# Tuning a minibinder against a DinB-like protein

The target is a DinB-like domain-containing protein from the Bacteroidota/Chlorobiota group, possibly a single domain of it: MQKPSKDEYNPYYQHYIDLVPDGNFETVFTDNSIQTIHFFENITTEKHDFRYQPGKWSVKEVLMHIIDTERVMSYRTLVAARGDSNTPLPSFDEDGYANNVDVSHRTMNDLLDEFKAVRSATEKLVKNLTAAQVKFKANAVTHPITACALSYIMIGHINHHINVLKERYL

The starting minibinder has 73 residues: QLERLRALLDPKSPEYREIVRRVRRVAEDPDSDKGVAAKGILKLLEPDALPDLTDGELAAIRDFAQQHAGYEI

The site includes a histidine-rich pocket (target H65, H157 and H161), a basic edge (target K56 and R168) and a ridge formed by target P11 and Y12. The binder meets it with helices 3 and 5 and the loop before helix 3. Every structure and outcome here reflects how a prediction model sees the interface, and none comes from an experiment.

Each step makes replacements in the reference, the best binder so far. They carry forward only when the variant becomes the new reference.

## Helix 5 and the periphery

Step 1 changes D to T at position 63 and Q to N at position 67. The aspartate hydrogen-bonds to target T142, and the glutamine grazes target S91. Predicted affinity is about the same, so the reference stays. The threonine still rests on T142 without the hydrogen bond, suggesting that this bond contributes little.

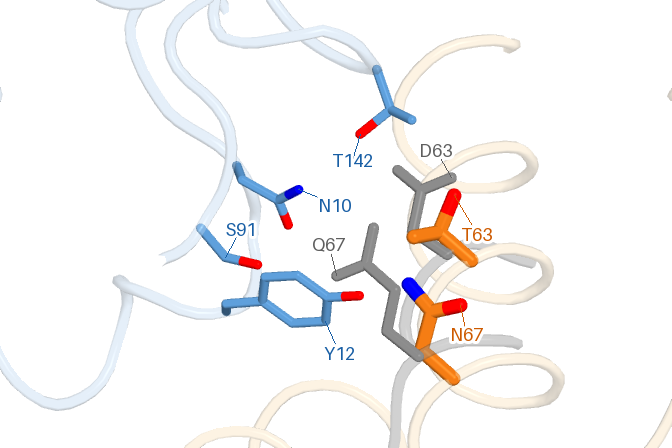
D to T at 63 and Q to N at 67 near target N10, Y12, S91 and T142, with old side chains gray, new ones orange and target residues blue. In every panel, a dashed line is a polar contact in that particular model; some don't hold up in repeat predictions, and the text doesn't count them.

Step 2 tries S to Y at position 32 and E to M at position 57, where the old residues brush target H160 and P11, respectively. Again predicted affinity hardly moves, and neither is kept. The tyrosine lies against target K56 and W57 and bonds to the W57 backbone, but binder I41 leaves target Y12, so gains and losses may cancel.

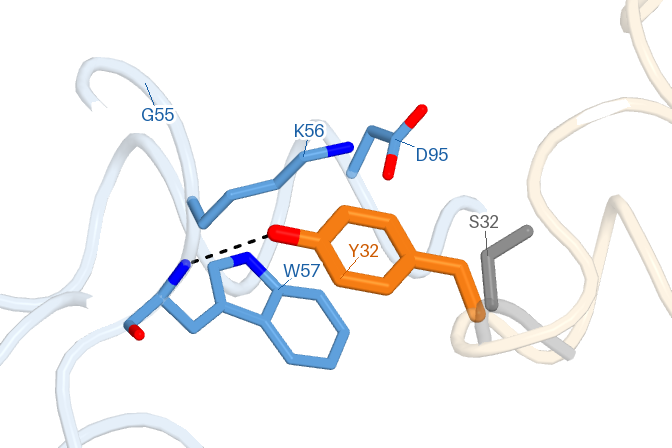
S to Y at 32, with target G55, K56, W57 and D95.

Step 3 changes E to A at position 3 and K to G at position 39, neither in steady contact with the target. The variant is expected to be a stronger binder and becomes the reference. The new residues make no lasting contact either, so the interface does not explain the gain.

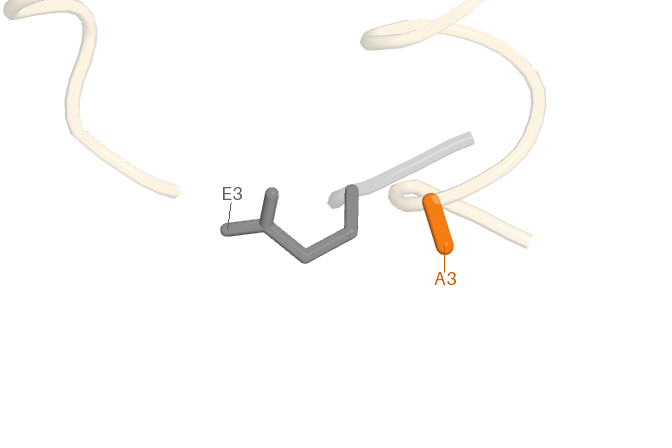
E to A at 3, with no target residue close enough to draw.

## The acidic loop and the start of helix 3

Step 4 changes D to Y at position 29 and D to S at position 31. Binder D29 forms a salt bridge with target K56. Binder D31 pairs with target R168, hydrogen-bonds to Y52, makes a backbone hydrogen bond with H160 and rests on V164. Predicted affinity decreases sharply. The binder can no longer be placed reliably, plausibly because the basic edge has lost two acidic partners.

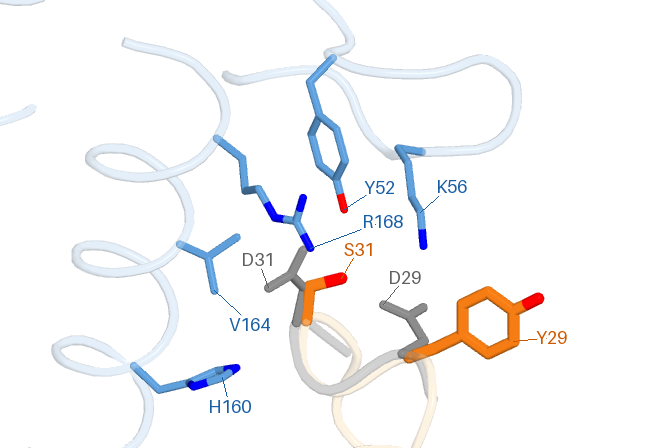
D to Y at 29 and D to S at 31, overlaid on the earlier pose beside target Y52, K56 and R168.

Step 5 repeats D to Y at position 29, the partner of target K56, with A to S at position 59, which skims target T142. This too is expected to be a much weaker binder. No dependable pose emerges even with binder D31 intact, which casts suspicion on the shared tyrosine without isolating it.

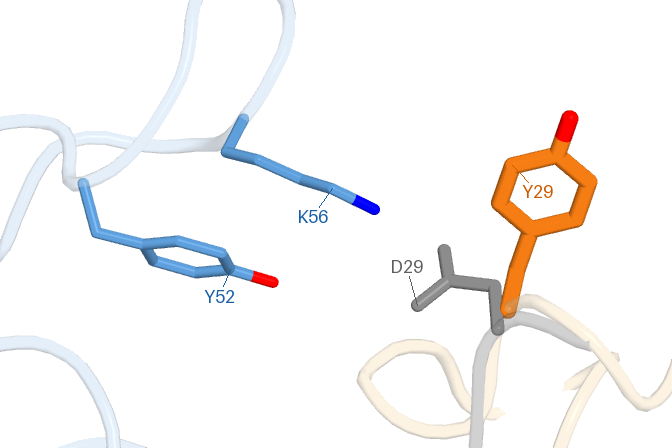
D to Y at 29, overlaid on the earlier pose beside target Y52 and K56.

Step 6 combines R to K at position 4, D to I at position 31 and L to P at position 50. Only the aspartate has steady target contacts, including Y52 and R168. Predicted affinity falls steeply, and the placement is uncertain. Isoleucine cannot replace a carboxylate's polar bonds, though proline could also disturb helix 4.

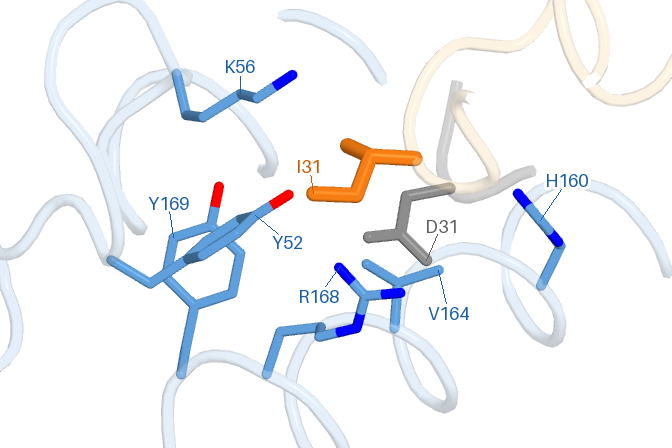
D to I at 31, with target Y52, K56, H160, V164 and R168.

Step 7 changes V to P at position 36 and D to N at position 63. The valine sits against target H15, Y16 and H160, while the aspartate bonds to target T142. A far weaker binder is expected, with no trustworthy pose. Proline lacks a backbone NH and may distort helix 3, but the asparagine could contribute.

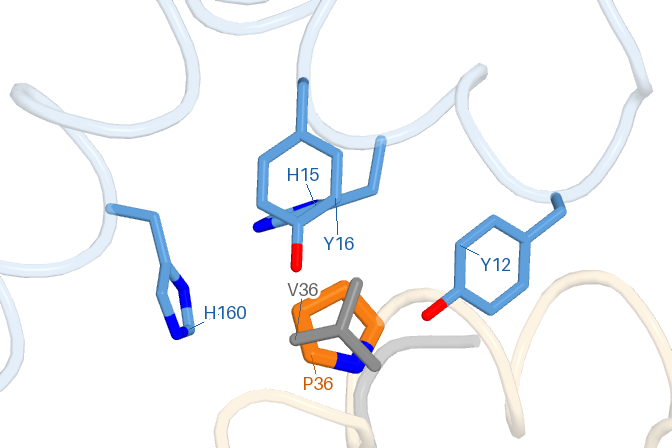
V to P at 36, with target Y12, H15, Y16 and H160.

Step 8 makes P to E at position 30, which lightly touches target H160, and D to N at position 31, the partner of target Y52 and R168. Predicted affinity decreases greatly, and the pose is unresolved. Asparagine keeps aspartate's shape without its charge, hinting that charge matters here, although position 31 never changes alone.

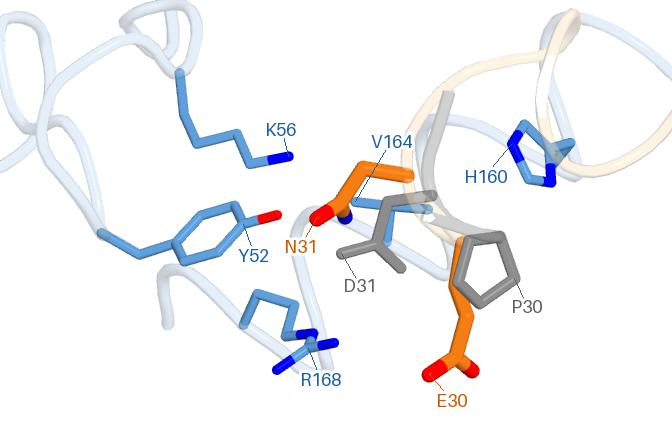
P to E at 30 and D to N at 31, overlaid on the earlier pose near target Y52, H160 and R168.

## The rim and the histidine pocket

Step 9 changes R to F at position 62 and Q to R at position 67, which only graze target T142 and S91, respectively. Predicted affinity increases, and both replacements enter the reference. Neither new side chain holds a target contact, leaving the cause unclear.

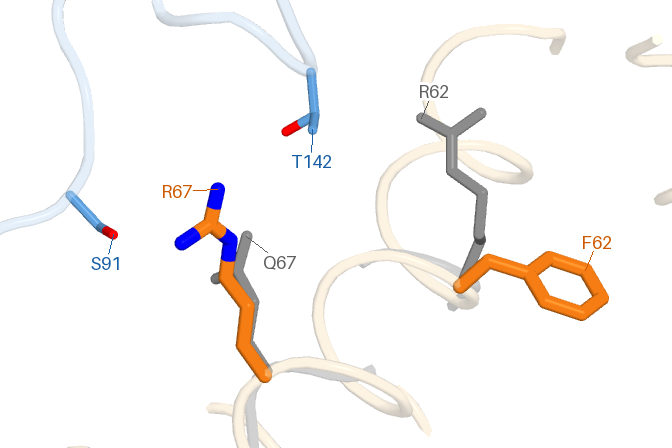
R to F at 62 and Q to R at 67, with target S91 and T142.

Step 10 brings K to D at position 12, P to E at position 30 and G to S at position 40. The lysine has no steady partner, the proline brushes target H160, and the glycine brushes target P11. The result is expected to be a stronger binder and takes over as the reference. The serine lightly touches target P11, Y12, Q14 and H15, and binder A60 settles onto P11, while binder K34 loses its salt bridge to target D95. A closer fit along the ridge may be responsible.

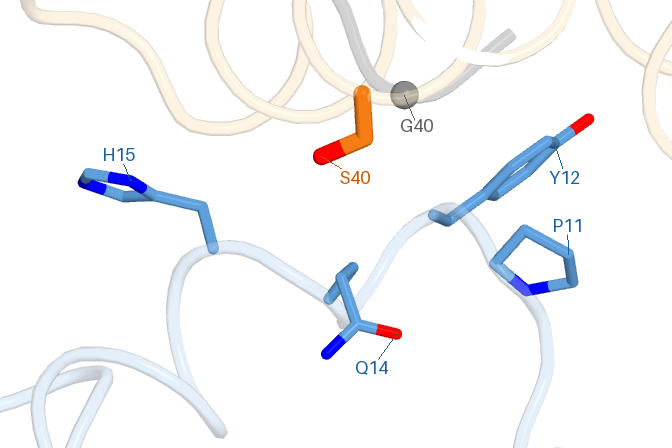
G to S at 40, with target P11, Y12, Q14 and H15.

Step 11 changes E to W at position 30, K to Y at position 34 and I to E at position 41. The glutamate skims target H160, the lysine is now unpaired, and the isoleucine leans on target Y12. There is a large decrease in predicted affinity. The tryptophan covers target V164, E167 and R168, and binder D31 trades R168 for target K56. Binder E41 scarcely reaches Y12, which also loses hydrogen bonds with binder D63 and F64. Either disturbance could outweigh the added packing.

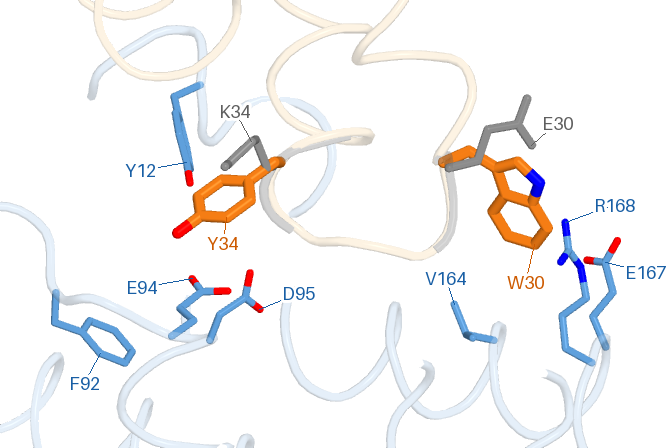
E to W at 30 and K to Y at 34, with target E94, D95, V164, E167 and R168.

Step 12 tries D to H at position 33 and L to Y at position 44. The aspartate hydrogen-bonds to target Y16, H65, H157 and H161, despite the like charge of nearby E94, and the leucine rests on target P11. The variant is expected to be a weaker binder. The histidine keeps only packing against E94, while the tyrosine reaches target K6, P11 and Q14. Those additions apparently cannot make up for the lost pocket bonds.

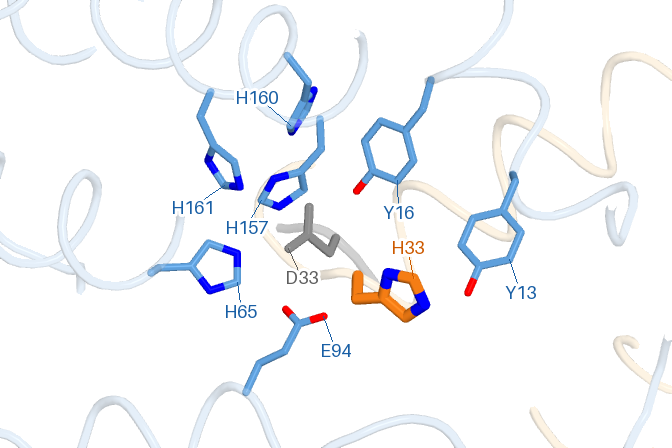
D to H at 33, with target Y16, H65, E94, H157 and H161.

## Helices 3 and 5 around the ridge

Step 13 changes L to Y at position 5, A to I at position 59 and H to F at position 68. The first two lack steady contacts, and the histidine just reaches target Y12. Predicted affinity increases, making this the reference. Binder I59 now lies against target H143 and binder F68 against Y12. Binder G56 gains a backbone hydrogen bond with H143, and binder R67 bonds to target S91. Nonpolar packing at both places probably seats helix 5 better, though no single replacement can be credited.

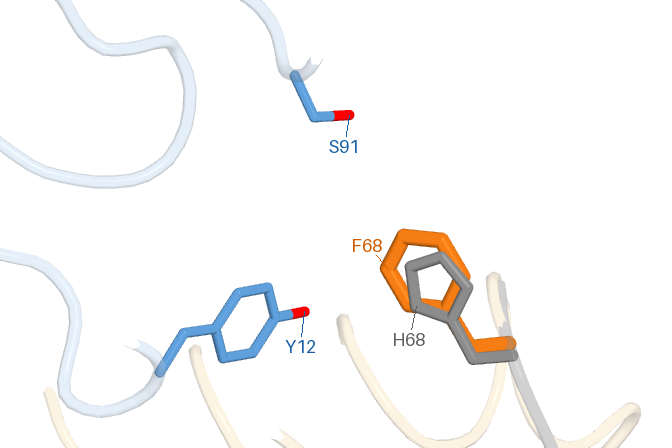
H to F at 68, with target Y12 and S91.

Step 14 makes A to F at position 60, D to R at position 63 and R to I at position 67. The alanine touches target P11, the aspartate now bonds to target Y12, and the arginine bonds to target S91. Predicted affinity drops heavily. Both hydrogen bonds vanish, the phenylalanine presses on target N10, Y12 and T142, and binder I41 and L44 leave the ridge. The bulky ring may be wedging helix 3 away.

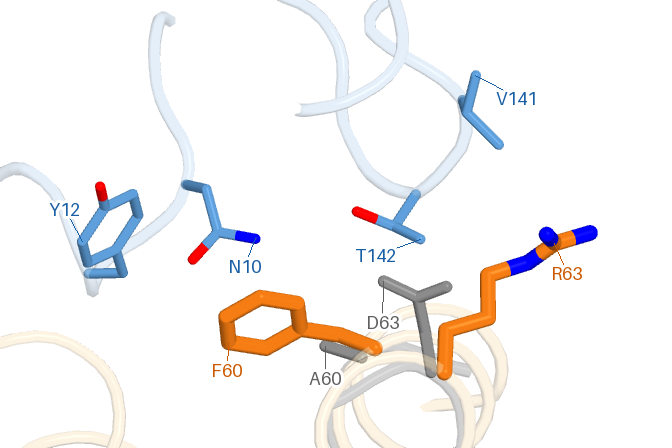
A to F at 60 and D to R at 63 near target N10, Y12, V141 and T142, with the old binder overlaid on the new pose.

Step 15 changes S to N at position 32, L to M at position 44 and D to L at position 63. In that order, the old residues graze target H160, rest on P11 and bond to Y12. A much weaker binder is expected. Methionine retains P11, but the new leucine lies on target T142, and binder G56, I59 and F68 lose their contacts. The aspartate's bond to Y12 may help position helix 5, a bond it lacks in the starting design, where threonine is tolerated.

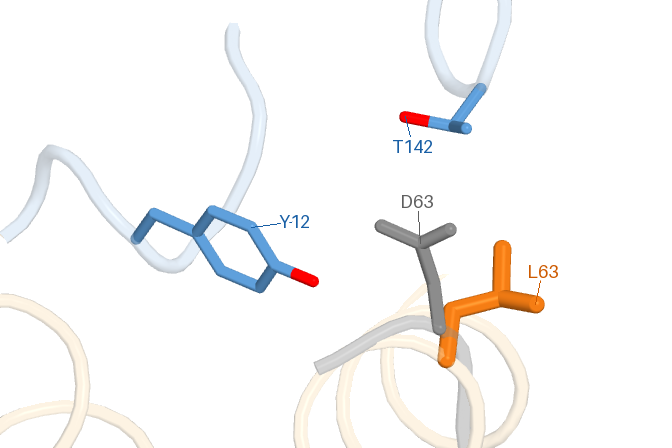
D to L at 63, with target Y12 and T142.

Step 16 combines E to F at position 30, L to I at position 44 and F to R at position 64. The old residues respectively brush target H160, touch P11, and meet Y12 through packing and a backbone hydrogen bond. Predicted affinity decreases markedly. Binder F30 engages target H15 and H160, and the isoleucine keeps P11. The arginine stays against Y12 without the backbone bond, and helix 5 lets go of target H143 and P11, which likely costs more than the loop gains.

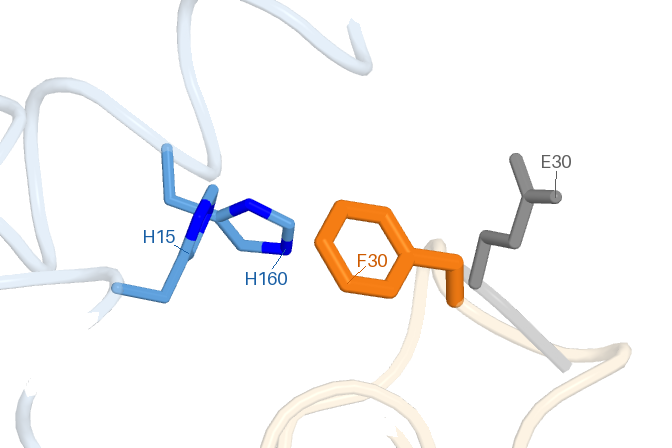
E to F at 30, with target H15 and H160.

Step 17 changes D to K at position 33, L to A at position 44 and R to Y at position 67, the respective partners of the target's histidine pocket, P11 and S91. This is expected to be a far weaker binder. The pose shifts, the lysine only lies against target E94, and the other two lose contact. As with histidine in step 12, the pocket seems poorly served without a short carboxylate.

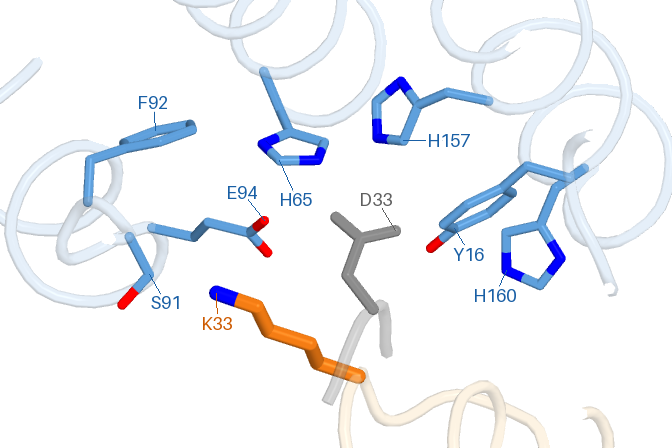
D to K at 33, with target Y16, H65, E94 and H157.

Step 18 makes I to L at position 41 and L to P at position 44, which sit on target Y12 and P11, respectively. Predicted affinity decreases. The new leucine keeps Y12, but the proline loses P11, and binder G56, I59 and F68 disengage. Proline may deform helix 3 and unsettle helix 5 in turn.

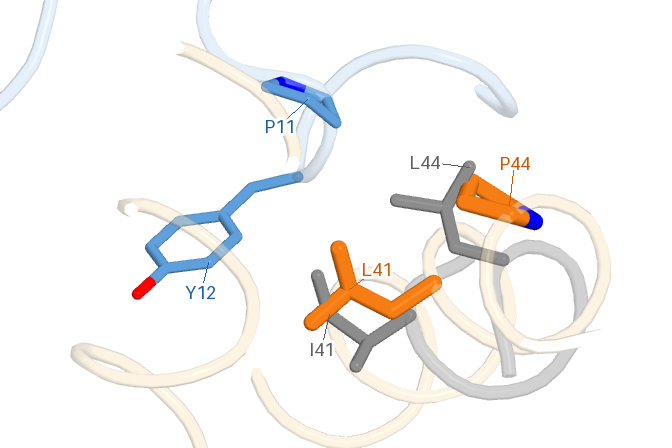
I to L at 41 and L to P at 44, with target P11 and Y12.

## The interface as a whole

The best design comes from step 13 and also carries the replacements of steps 3, 9 and 10. Its interface is modelled with confidence, and its predicted affinity is far above that of the start.

Its sequence is: QLARYRALLDPDSPEYREIVRRVRRVAEDEDSDKGVAAGSILKLLEPDALPDLTDGELIAIFDFAQRFAGYEI

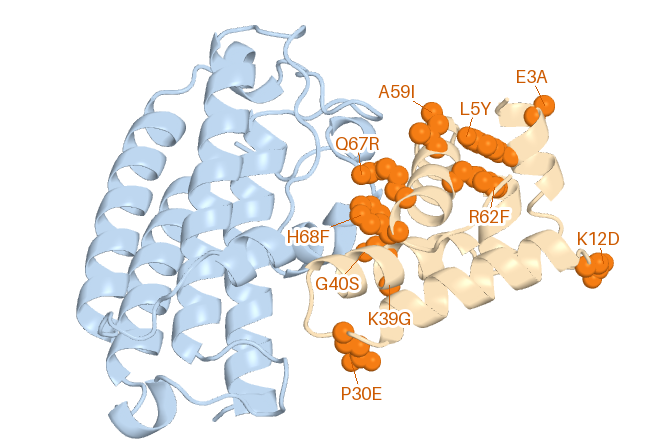
The final complex, with the target pale blue, the binder pale orange and side chains that differ from the start as orange spheres.

The predictions favor aspartates at binder positions 29, 31 and 33, facing target K56, the Y52 and R168 pair, and the histidine pocket, respectively. Along helix 3 they favor aliphatic side chains, with binder V36 against target H15, Y16 and H160, and binder A37, I41 and L44 on the ridge.

On helix 5, the favored pattern is a small A60 beside target P11, aromatic F64 and F68 plus a hydrogen-bonding D63 around target Y12, a nonpolar I59 on target H143, and R67 reaching target S91.

Because the replacements come in groups, the warnings are inferences. The predictions argue against removing the three anchoring aspartates, putting proline in helix 3, placing charge at 41 or 64, and adding aromatic bulk at 30 or 60. Extra contacts are unlikely to help when they displace those at the pocket or the ridge.